User: The target is cingulin from Streptococcus sanguinis, possibly a single domain of it: MLDRKERQKLDDAHDLRLKQFFRAEVILDSRMEEFEQHSHGLMEKVMEAFRAVPDASASPYLYKLEENLHDYRKEYNGMIDDILEQRYHENRSYYQKLDEK

The starting binder is this nanobody: QVQLVESGGGSVQAGGSLRLSCAASGTTFFILAMGWFRQAPGKEREGVAALFTDDGETYYADSVKGRFTVSLDNAKNTVYLQMNSLKPEDTALYYCAAGKLFVGDLLSPDNYDYWGQGTQVTVSA

Here is the predicted structure of the unmutated complex.
Amino acid sequence: MLDRKERQKLDDAHDLRLKQFFRAEVILDSRMEEFEQHSHGLMEKVMEAFRAVPDASASPYLYKLEENLHDYRKEYNGMIDDILEQRYHENRSYYQKLDEK
Amino acid sequence: QVQLVESGGGSVQAGGSLRLSCAASGTTFFILAMGWFRQAPGKEREGVAALFTDDGETYYADSVKGRFTVSLDNAKNTVYLQMNSLKPEDTALYYCAAGKLFVGDLLSPDNYDYWGQGTQVTVSA
Repeated sequence: MLDRKERQKLDDAHDLRLKQFFRAEVILDSRMEEFEQHSHGLMEKVMEAFRAVPDASASPYLYKLEENLHDYRKEYNGMIDDILEQRYHENRSYYQKLDEK
Repeated sequence: QVQLVESGGGSVQAGGSLRLSCAASGTTFFILAMGWFRQAPGKEREGVAALFTDDGETYYADSVKGRFTVSLDNAKNTVYLQMNSLKPEDTALYYCAAGKLFVGDLLSPDNYDYWGQGTQVTVSA
């Protein structure tokens, strides 16, 4: 059985790591949302610019913007998955330490 | 992929100042922390200063508090280390580092995924 000071140190470290995972998730969510809004705004600007140029196509530029947004979403999903995996391992490690004698 | 290039190192007399720069390129959108580390000959790499990239909250080693300032220019994707009141014990190879995800202490090298090549700082007595 851990003494009171040893248990408190374990709990404080565990709480800090959980807060760091949550902070990372919140930051990533906010940045991805802002990037999506920015990307859609650029797509609207491209479409507007090409309305006045009947001999040119917006499609290559819109495709590039959509591809870039897809690439960023893929990276974001990977980072969220990494956070979830690290949180799982942190919780498992913490409860193992509480069960050890 | 993130690439980090440090600059601004050099030789100064004790009491002098230097400003290090670290230009980040590549997929920096997902970098949550940036920091400065240093390594003197025969010593382990140690954290000097770091910040979170979302709000710029800063952390410093006790040995540099009040003398060094870390800052971020998001427009240039560049982190700076302003070093004032330099001492001979500040002599080291200084590294810029960037991390996508962190656990624990921002001054721990374990939280950083990308590293620069380093820039030398030499402080004469």

Where do they meet?

Advisor: On a helical surface of the target. The binder's CDR1 loop lies against target R31, M32, F35 and the stretch from Y72 to M79. CDR2 faces target R23 and I27, while CDR3 reaches target Q20, F21, E75 and I83. All structures and outcomes here come from computational predictions scored at the interface, with nothing measured. Numbering is sequential along each chain, not by an antibody scheme.

User: With that design as the baseline, what does F52G in CDR2 do?

Advisor: It is predicted to be harmless. Binder F52 rests against target R23, whereas glycine has no steady partner. The salt bridge from binder E57 to that arginine also goes, so neither contact seems essential here. The baseline stays.

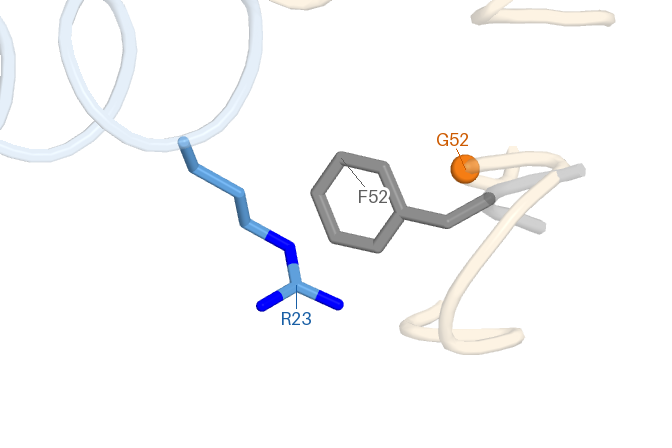
F52G beside target R23, with the old side chain in gray, the new residue in orange and the target in blue. In every panel, a dashed line is a polar contact in that particular model; the discussion ignores those that don't recur across predictions.

User: What about F30W in CDR1?

Advisor: It ranks about the same and is not kept. Tryptophan retains the phenylalanine's contacts with target Y72, E75, Y76 and M79, and adds L28, R31 and M32. The larger ring fits, but touching more of the target brings no evident gain.

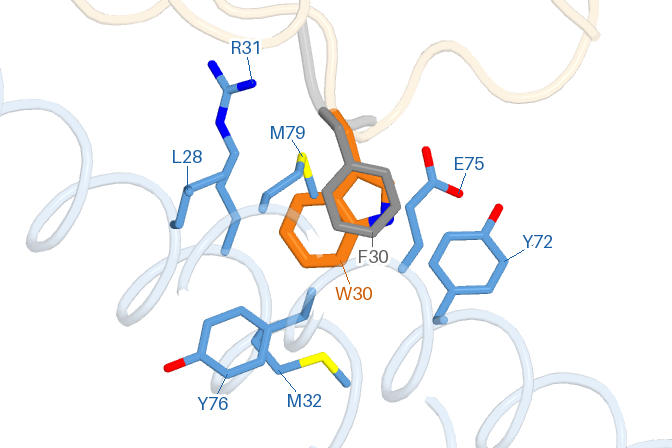
F30W among target L28, R31, M32, Y72, E75, Y76 and M79.

User: And D54Y in CDR2?

Advisor: That is predicted to boost binding greatly, and it enters the baseline. Aspartate forms a salt bridge with target R23 and touches I27, while tyrosine lies across Q20, R23, A24 and I27. A broad ring probably covers this helix face better than a small charged group. Contacts shift elsewhere too: binder L32 moves from target A24 to L28 and M79, and binder F102 gains target F21.

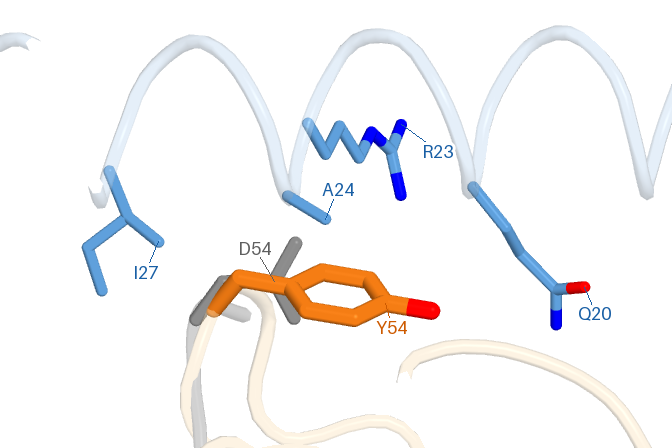
D54Y with target Q20, R23, A24 and I27, the old binder laid onto the new pose.

User: How does Y54L compare?

Advisor: It ranks far lower, so tyrosine stays. With leucine the binder cannot be placed reliably, leaving no new contacts to interpret. Hydrophobic character alone apparently cannot replace the ring's fit against the target helix.

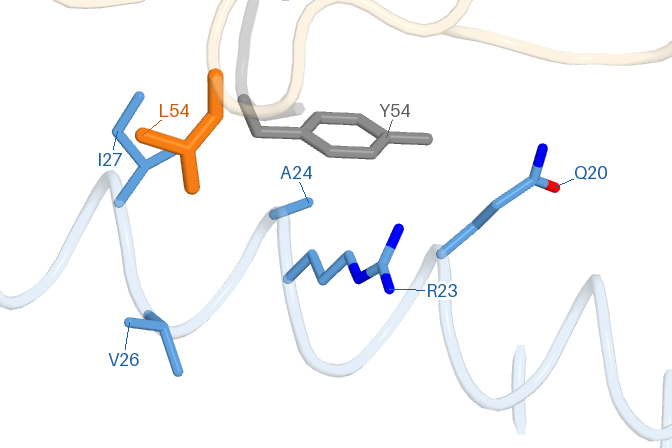
Y54L laid onto the earlier design's pose, near target Q20, R23, A24, V26 and I27.

User: What happens with F30V?

Advisor: It is computed to be neutral, and the baseline is unchanged. Valine still touches target E75 and M79 but loses Y72 and Y76. Next door, binder F29 gains target E75 and loses M32. In this design, the ring at binder position 30 appears dispensable.

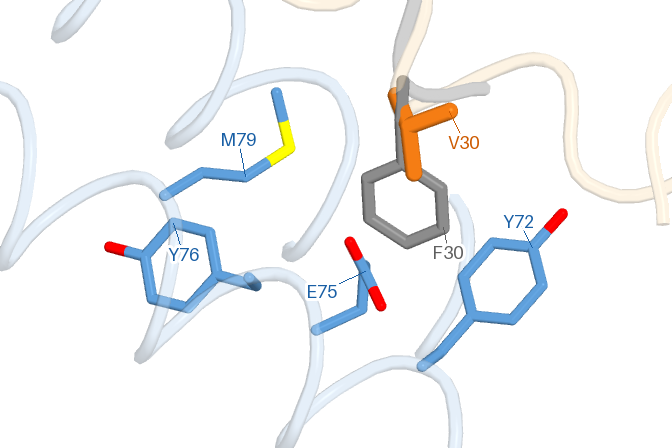
F30V with target Y72, E75, Y76 and M79.

User: And L32A, also in CDR1?

Advisor: This change is predicted to be very harmful. Binder L32 nestles against target L28 and M79, and with alanine no dependable arrangement of the complex emerges. A methyl group is probably too short to span those hydrophobic side chains. Leucine stays.

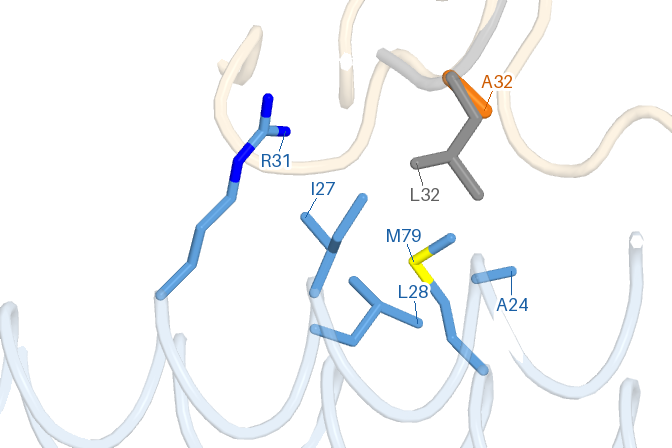
L32A near target A24, I27, L28, R31 and M79.

User: How does T53W in CDR2 fare?

Advisor: It is inferior by the score and is dropped. Threonine hydrogen-bonds to target R31, which tryptophan only grazes, and binder Y54 loses target Q20. Binder E57 regains its salt bridge to target R23, but that seems not to make up for replacing a small polar partner with bulk.

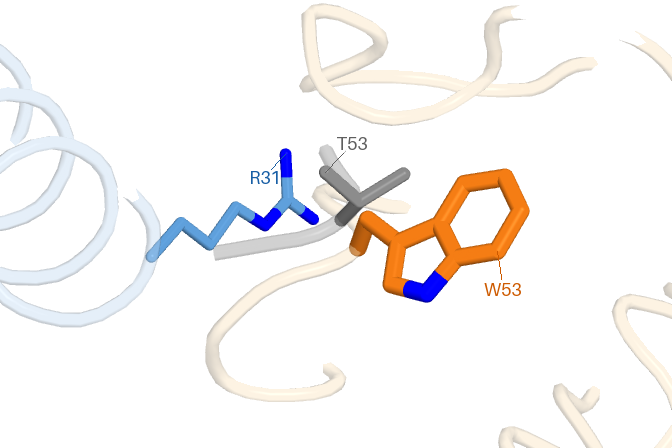
T53W beside target R31.

User: What does F102M do in CDR3?

Advisor: It is predicted to diminish binding, so phenylalanine remains. The ring sits among target F21, A24, D82, I83 and Q86, linking two helical stretches. Methionine reaches only target M79 and I83, suggesting that a slim, flexible chain fills this space less well.

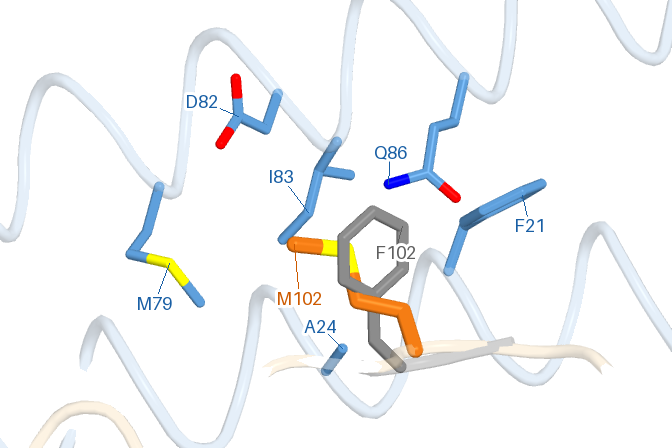
F102M among target F21, A24, M79, D82, I83 and Q86.

User: What about T27M in CDR1?

Advisor: It ranks level with the baseline and is not adopted. Threonine just brushes target Y72, and methionine makes fuller contact, while binder F30 loses target Y76. The extra nonpolar contact yields no net benefit.

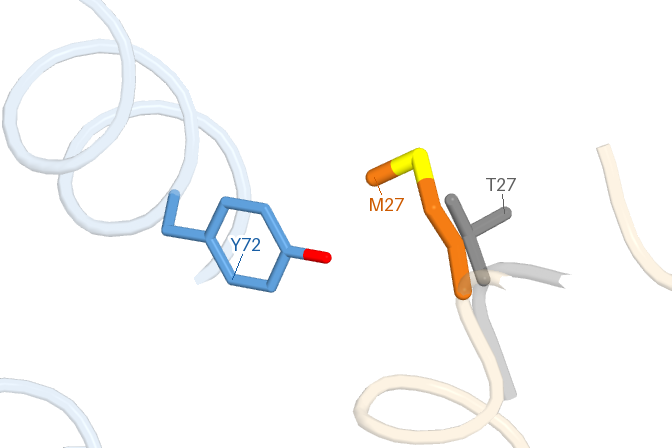
T27M beside target Y72.

User: And T27R?

Advisor: That step is computed to be favorable, and it joins D54Y in the baseline. Arginine also lies against target Y72, but adds salt bridges to D71 and E75. Since methionine reaches the same tyrosine without benefit, the positive charge beside this acidic patch is the likely reason.

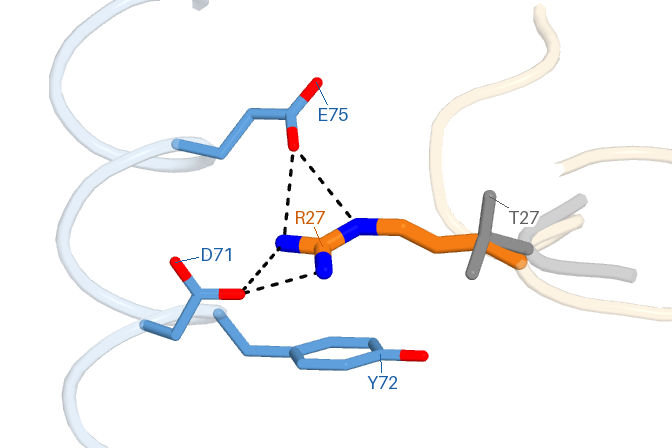
T27R with target D71, Y72 and E75.

User: What comes of I31L in CDR1?

Advisor: It ranks lower, and isoleucine stays. Both residues hydrogen-bond to target R31 through the backbone, so their own contacts do not explain the result. Binder R27 loses its salt bridge to target D71, which may reflect a change in loop shape.

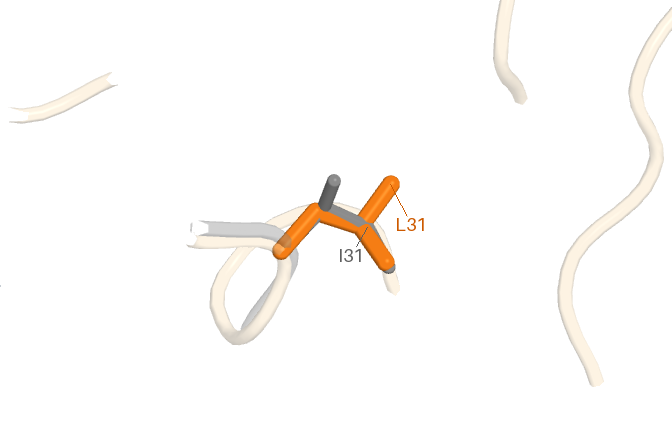
I31L, with no target residue close enough to be drawn.

User: How about F29I in the same loop?

Advisor: It is superior by the score, making the baseline T27R/F29I/D54Y. Isoleucine keeps the backbone hydrogen bond to target R31 and the contacts with R31, M32, F35 and Y72. Binder R27 trades its salt bridge with target D71 for a hydrogen bond to that residue's backbone. The branched side chain may fit more comfortably, but the contacts give no clear cause.

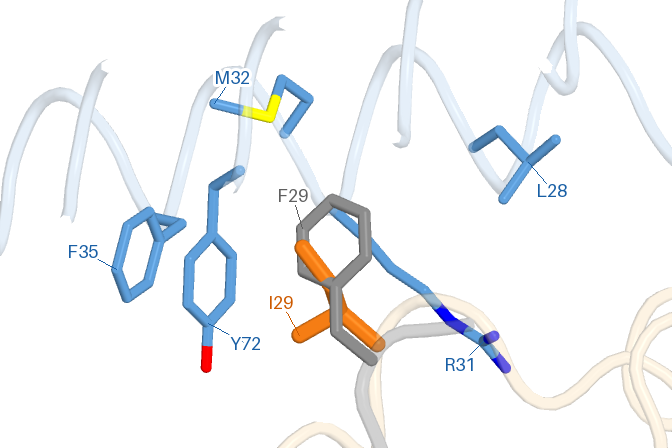
F29I among target L28, R31, M32, F35 and Y72.

User: What if Y54D puts the aspartate back?

Advisor: The reversal is computed to be unfavorable and is not kept. Aspartate recovers the salt bridge to target R23 and still touches I27, but gives up Q20, A24 and a backbone hydrogen bond to R23. Again, coverage seems to count for more than charge pairing here.

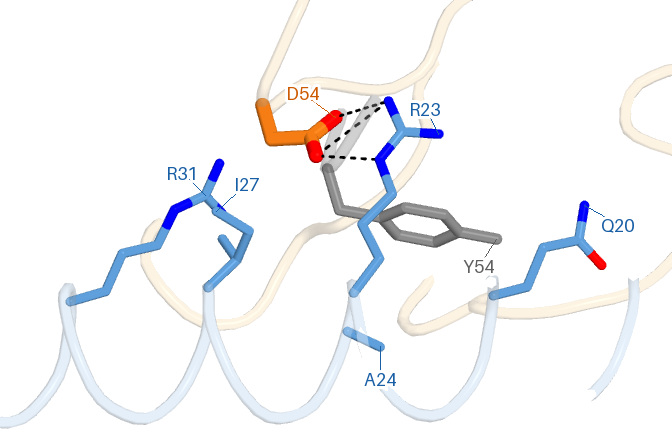
Y54D with target Q20, R23, A24, I27 and R31.

User: What does F30L do to this baseline?

Advisor: It is predicted to diminish binding sharply, so phenylalanine stays. Leucine holds target E75 and M79 but loses Y72 and Y76. Binder R27 also loses target Y72, and binder I29 loses target M32. Valine gives up the same tyrosines harmlessly in the earlier design, so the ring may matter more once T27R and F29I are present, though no step isolates that.

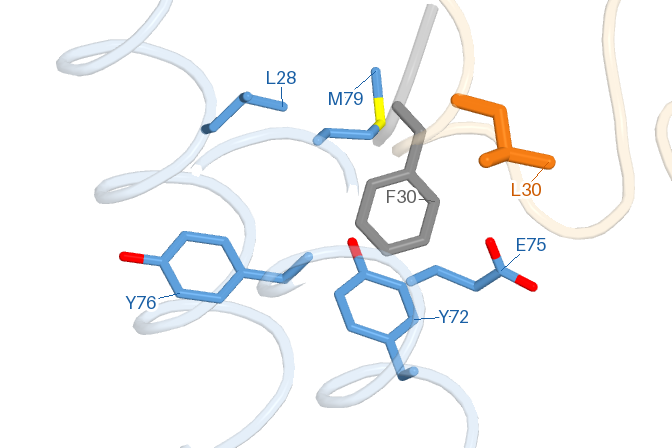
F30L with target L28, Y72, E75, Y76 and M79.

User: And F52G, now on this baseline?

Advisor: Here it is predicted to be harmful and is left out. Binder F52 only skims target Q20, and glycine makes no lasting contact. Binder F102 loses target D82, so the ring might support neighboring loops indirectly. A change that is neutral in the starting design can carry a cost in a later one.

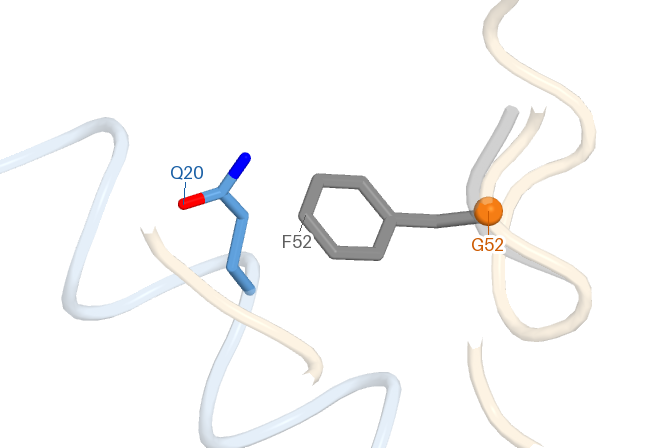
F52G beside target Q20.

User: How does Y54N turn out?

Advisor: Asparagine is inferior by the score, and tyrosine is retained. Of the ring's contacts with target Q20, R23, A24 and I27, only I27 survives. Like aspartate, asparagine is probably too small to cover the patch.

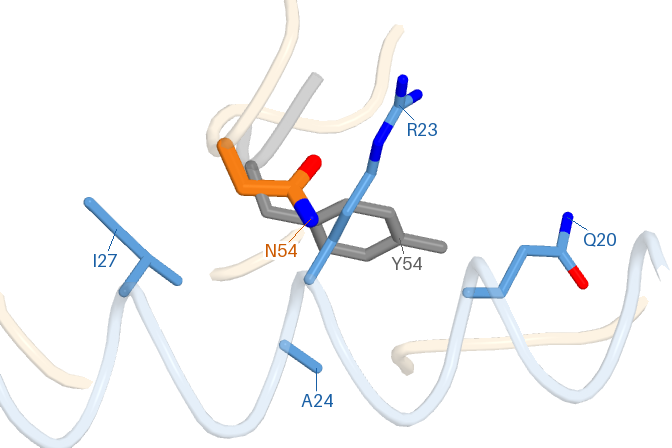
Y54N with target Q20, R23, A24 and I27.

User: What about F30M?

Advisor: It ranks far lower and is discarded. Methionine keeps target E75, Y76 and M79 but loses Y72. Binder R27 shifts its hydrogen bond from target D71 to N68, and binder F102 loses target A24. Together with leucine, this suggests that the present CDR1 depends on an aromatic ring at position 30.

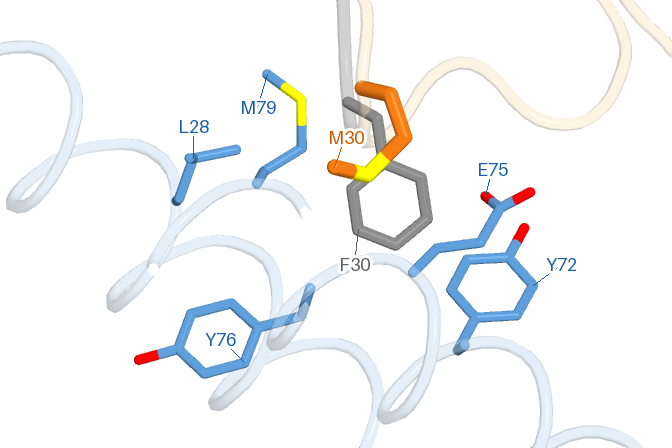
F30M with target L28, Y72, E75, Y76 and M79.

User: And K100H in CDR3?

Advisor: This step is predicted to be harmless, with no gain to carry forward. Histidine keeps the lysine's contact with target M79 but lacks its salt bridge to E75. Binder R27 also pairs with that glutamate, which may make the lysine's charge expendable.

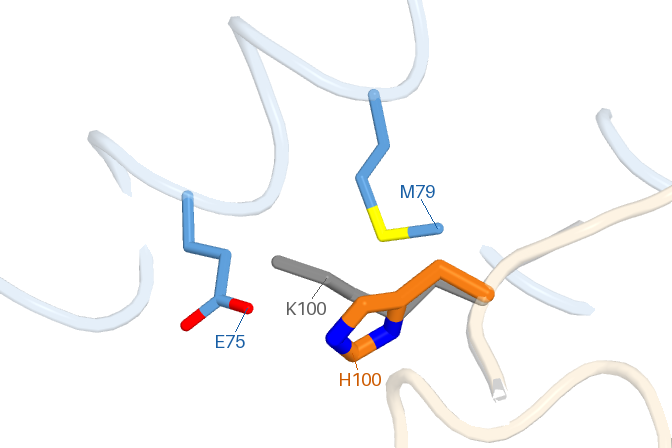
K100H beside target E75 and M79.

User: What does F102Y do?

Advisor: It ranks about the same, so the baseline holds. Tyrosine preserves the contacts with target F21, A24 and I83, loses Q86, and hydrogen-bonds to the side chain and backbone of D82. Those bonds may only repay the cost of taking the hydroxyl out of water.

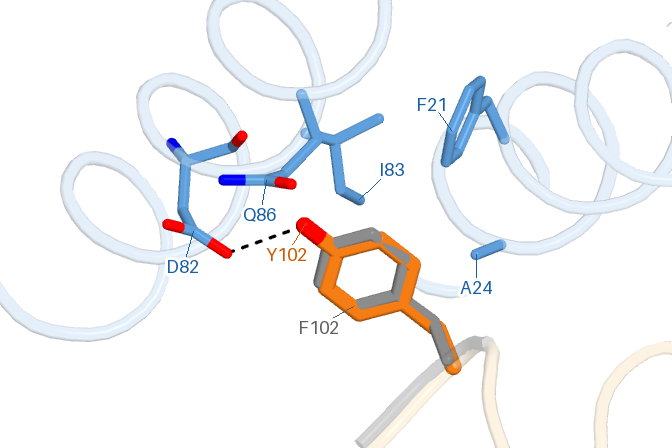
F102Y among target F21, A24, D82, I83 and Q86.

User: Which design is best overall?

Advisor: T27R/F29I/D54Y, which ranks far higher than the start and has a confidently predicted interface: QVQLVESGGGSVQAGGSLRLSCAASGRTIFILAMGWFRQAPGKEREGVAALFTYDGETYYADSVKGRFTVSLDNAKNTVYLQMNSLKPEDTALYYCAAGKLFVGDLLSPDNYDYWGQGTQVTVSA

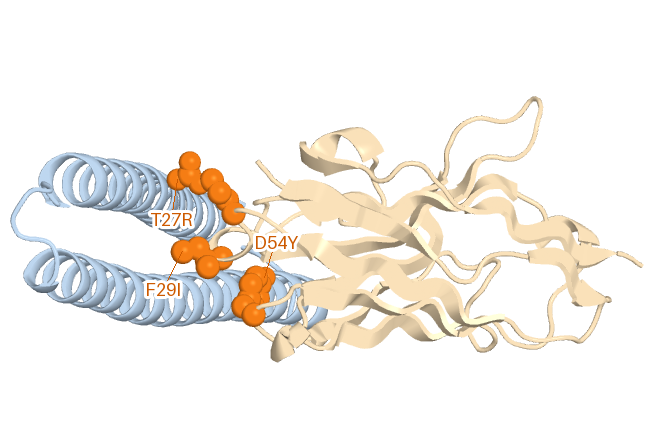
The whole final complex, with the target in pale blue, the binder in pale orange and the T27R/F29I/D54Y side chains as orange spheres.

User: So what does this target want from a binder?

Advisor: The predictions favor well-fitted nonpolar and aromatic side chains across its helices, supported by a few polar links. On the binder, that means tyrosine at 54 over target Q20, R23, A24 and I27, leucine at 32 against target L28 and M79, and phenylalanine or tyrosine at 102 between target F21 and I83. In CDR1 they favor arginine at 27 by the target's acidic D71 and E75, isoleucine at binder positions 29 and 31, and phenylalanine at 30. Target R31 is held by hydrogen bonds with the CDR1 backbone and binder T53.

They disfavor leucine or small polar residues at binder position 54, alanine at 32, tryptophan at 53, leucine at 31 and methionine at 102. In the best design, F30L, F30M and F52G are also changes to avoid, even though earlier designs tolerate losing those rings. Added contacts alone do not ensure a higher rank, and a position's tolerance is worth rechecking whenever its neighbors change.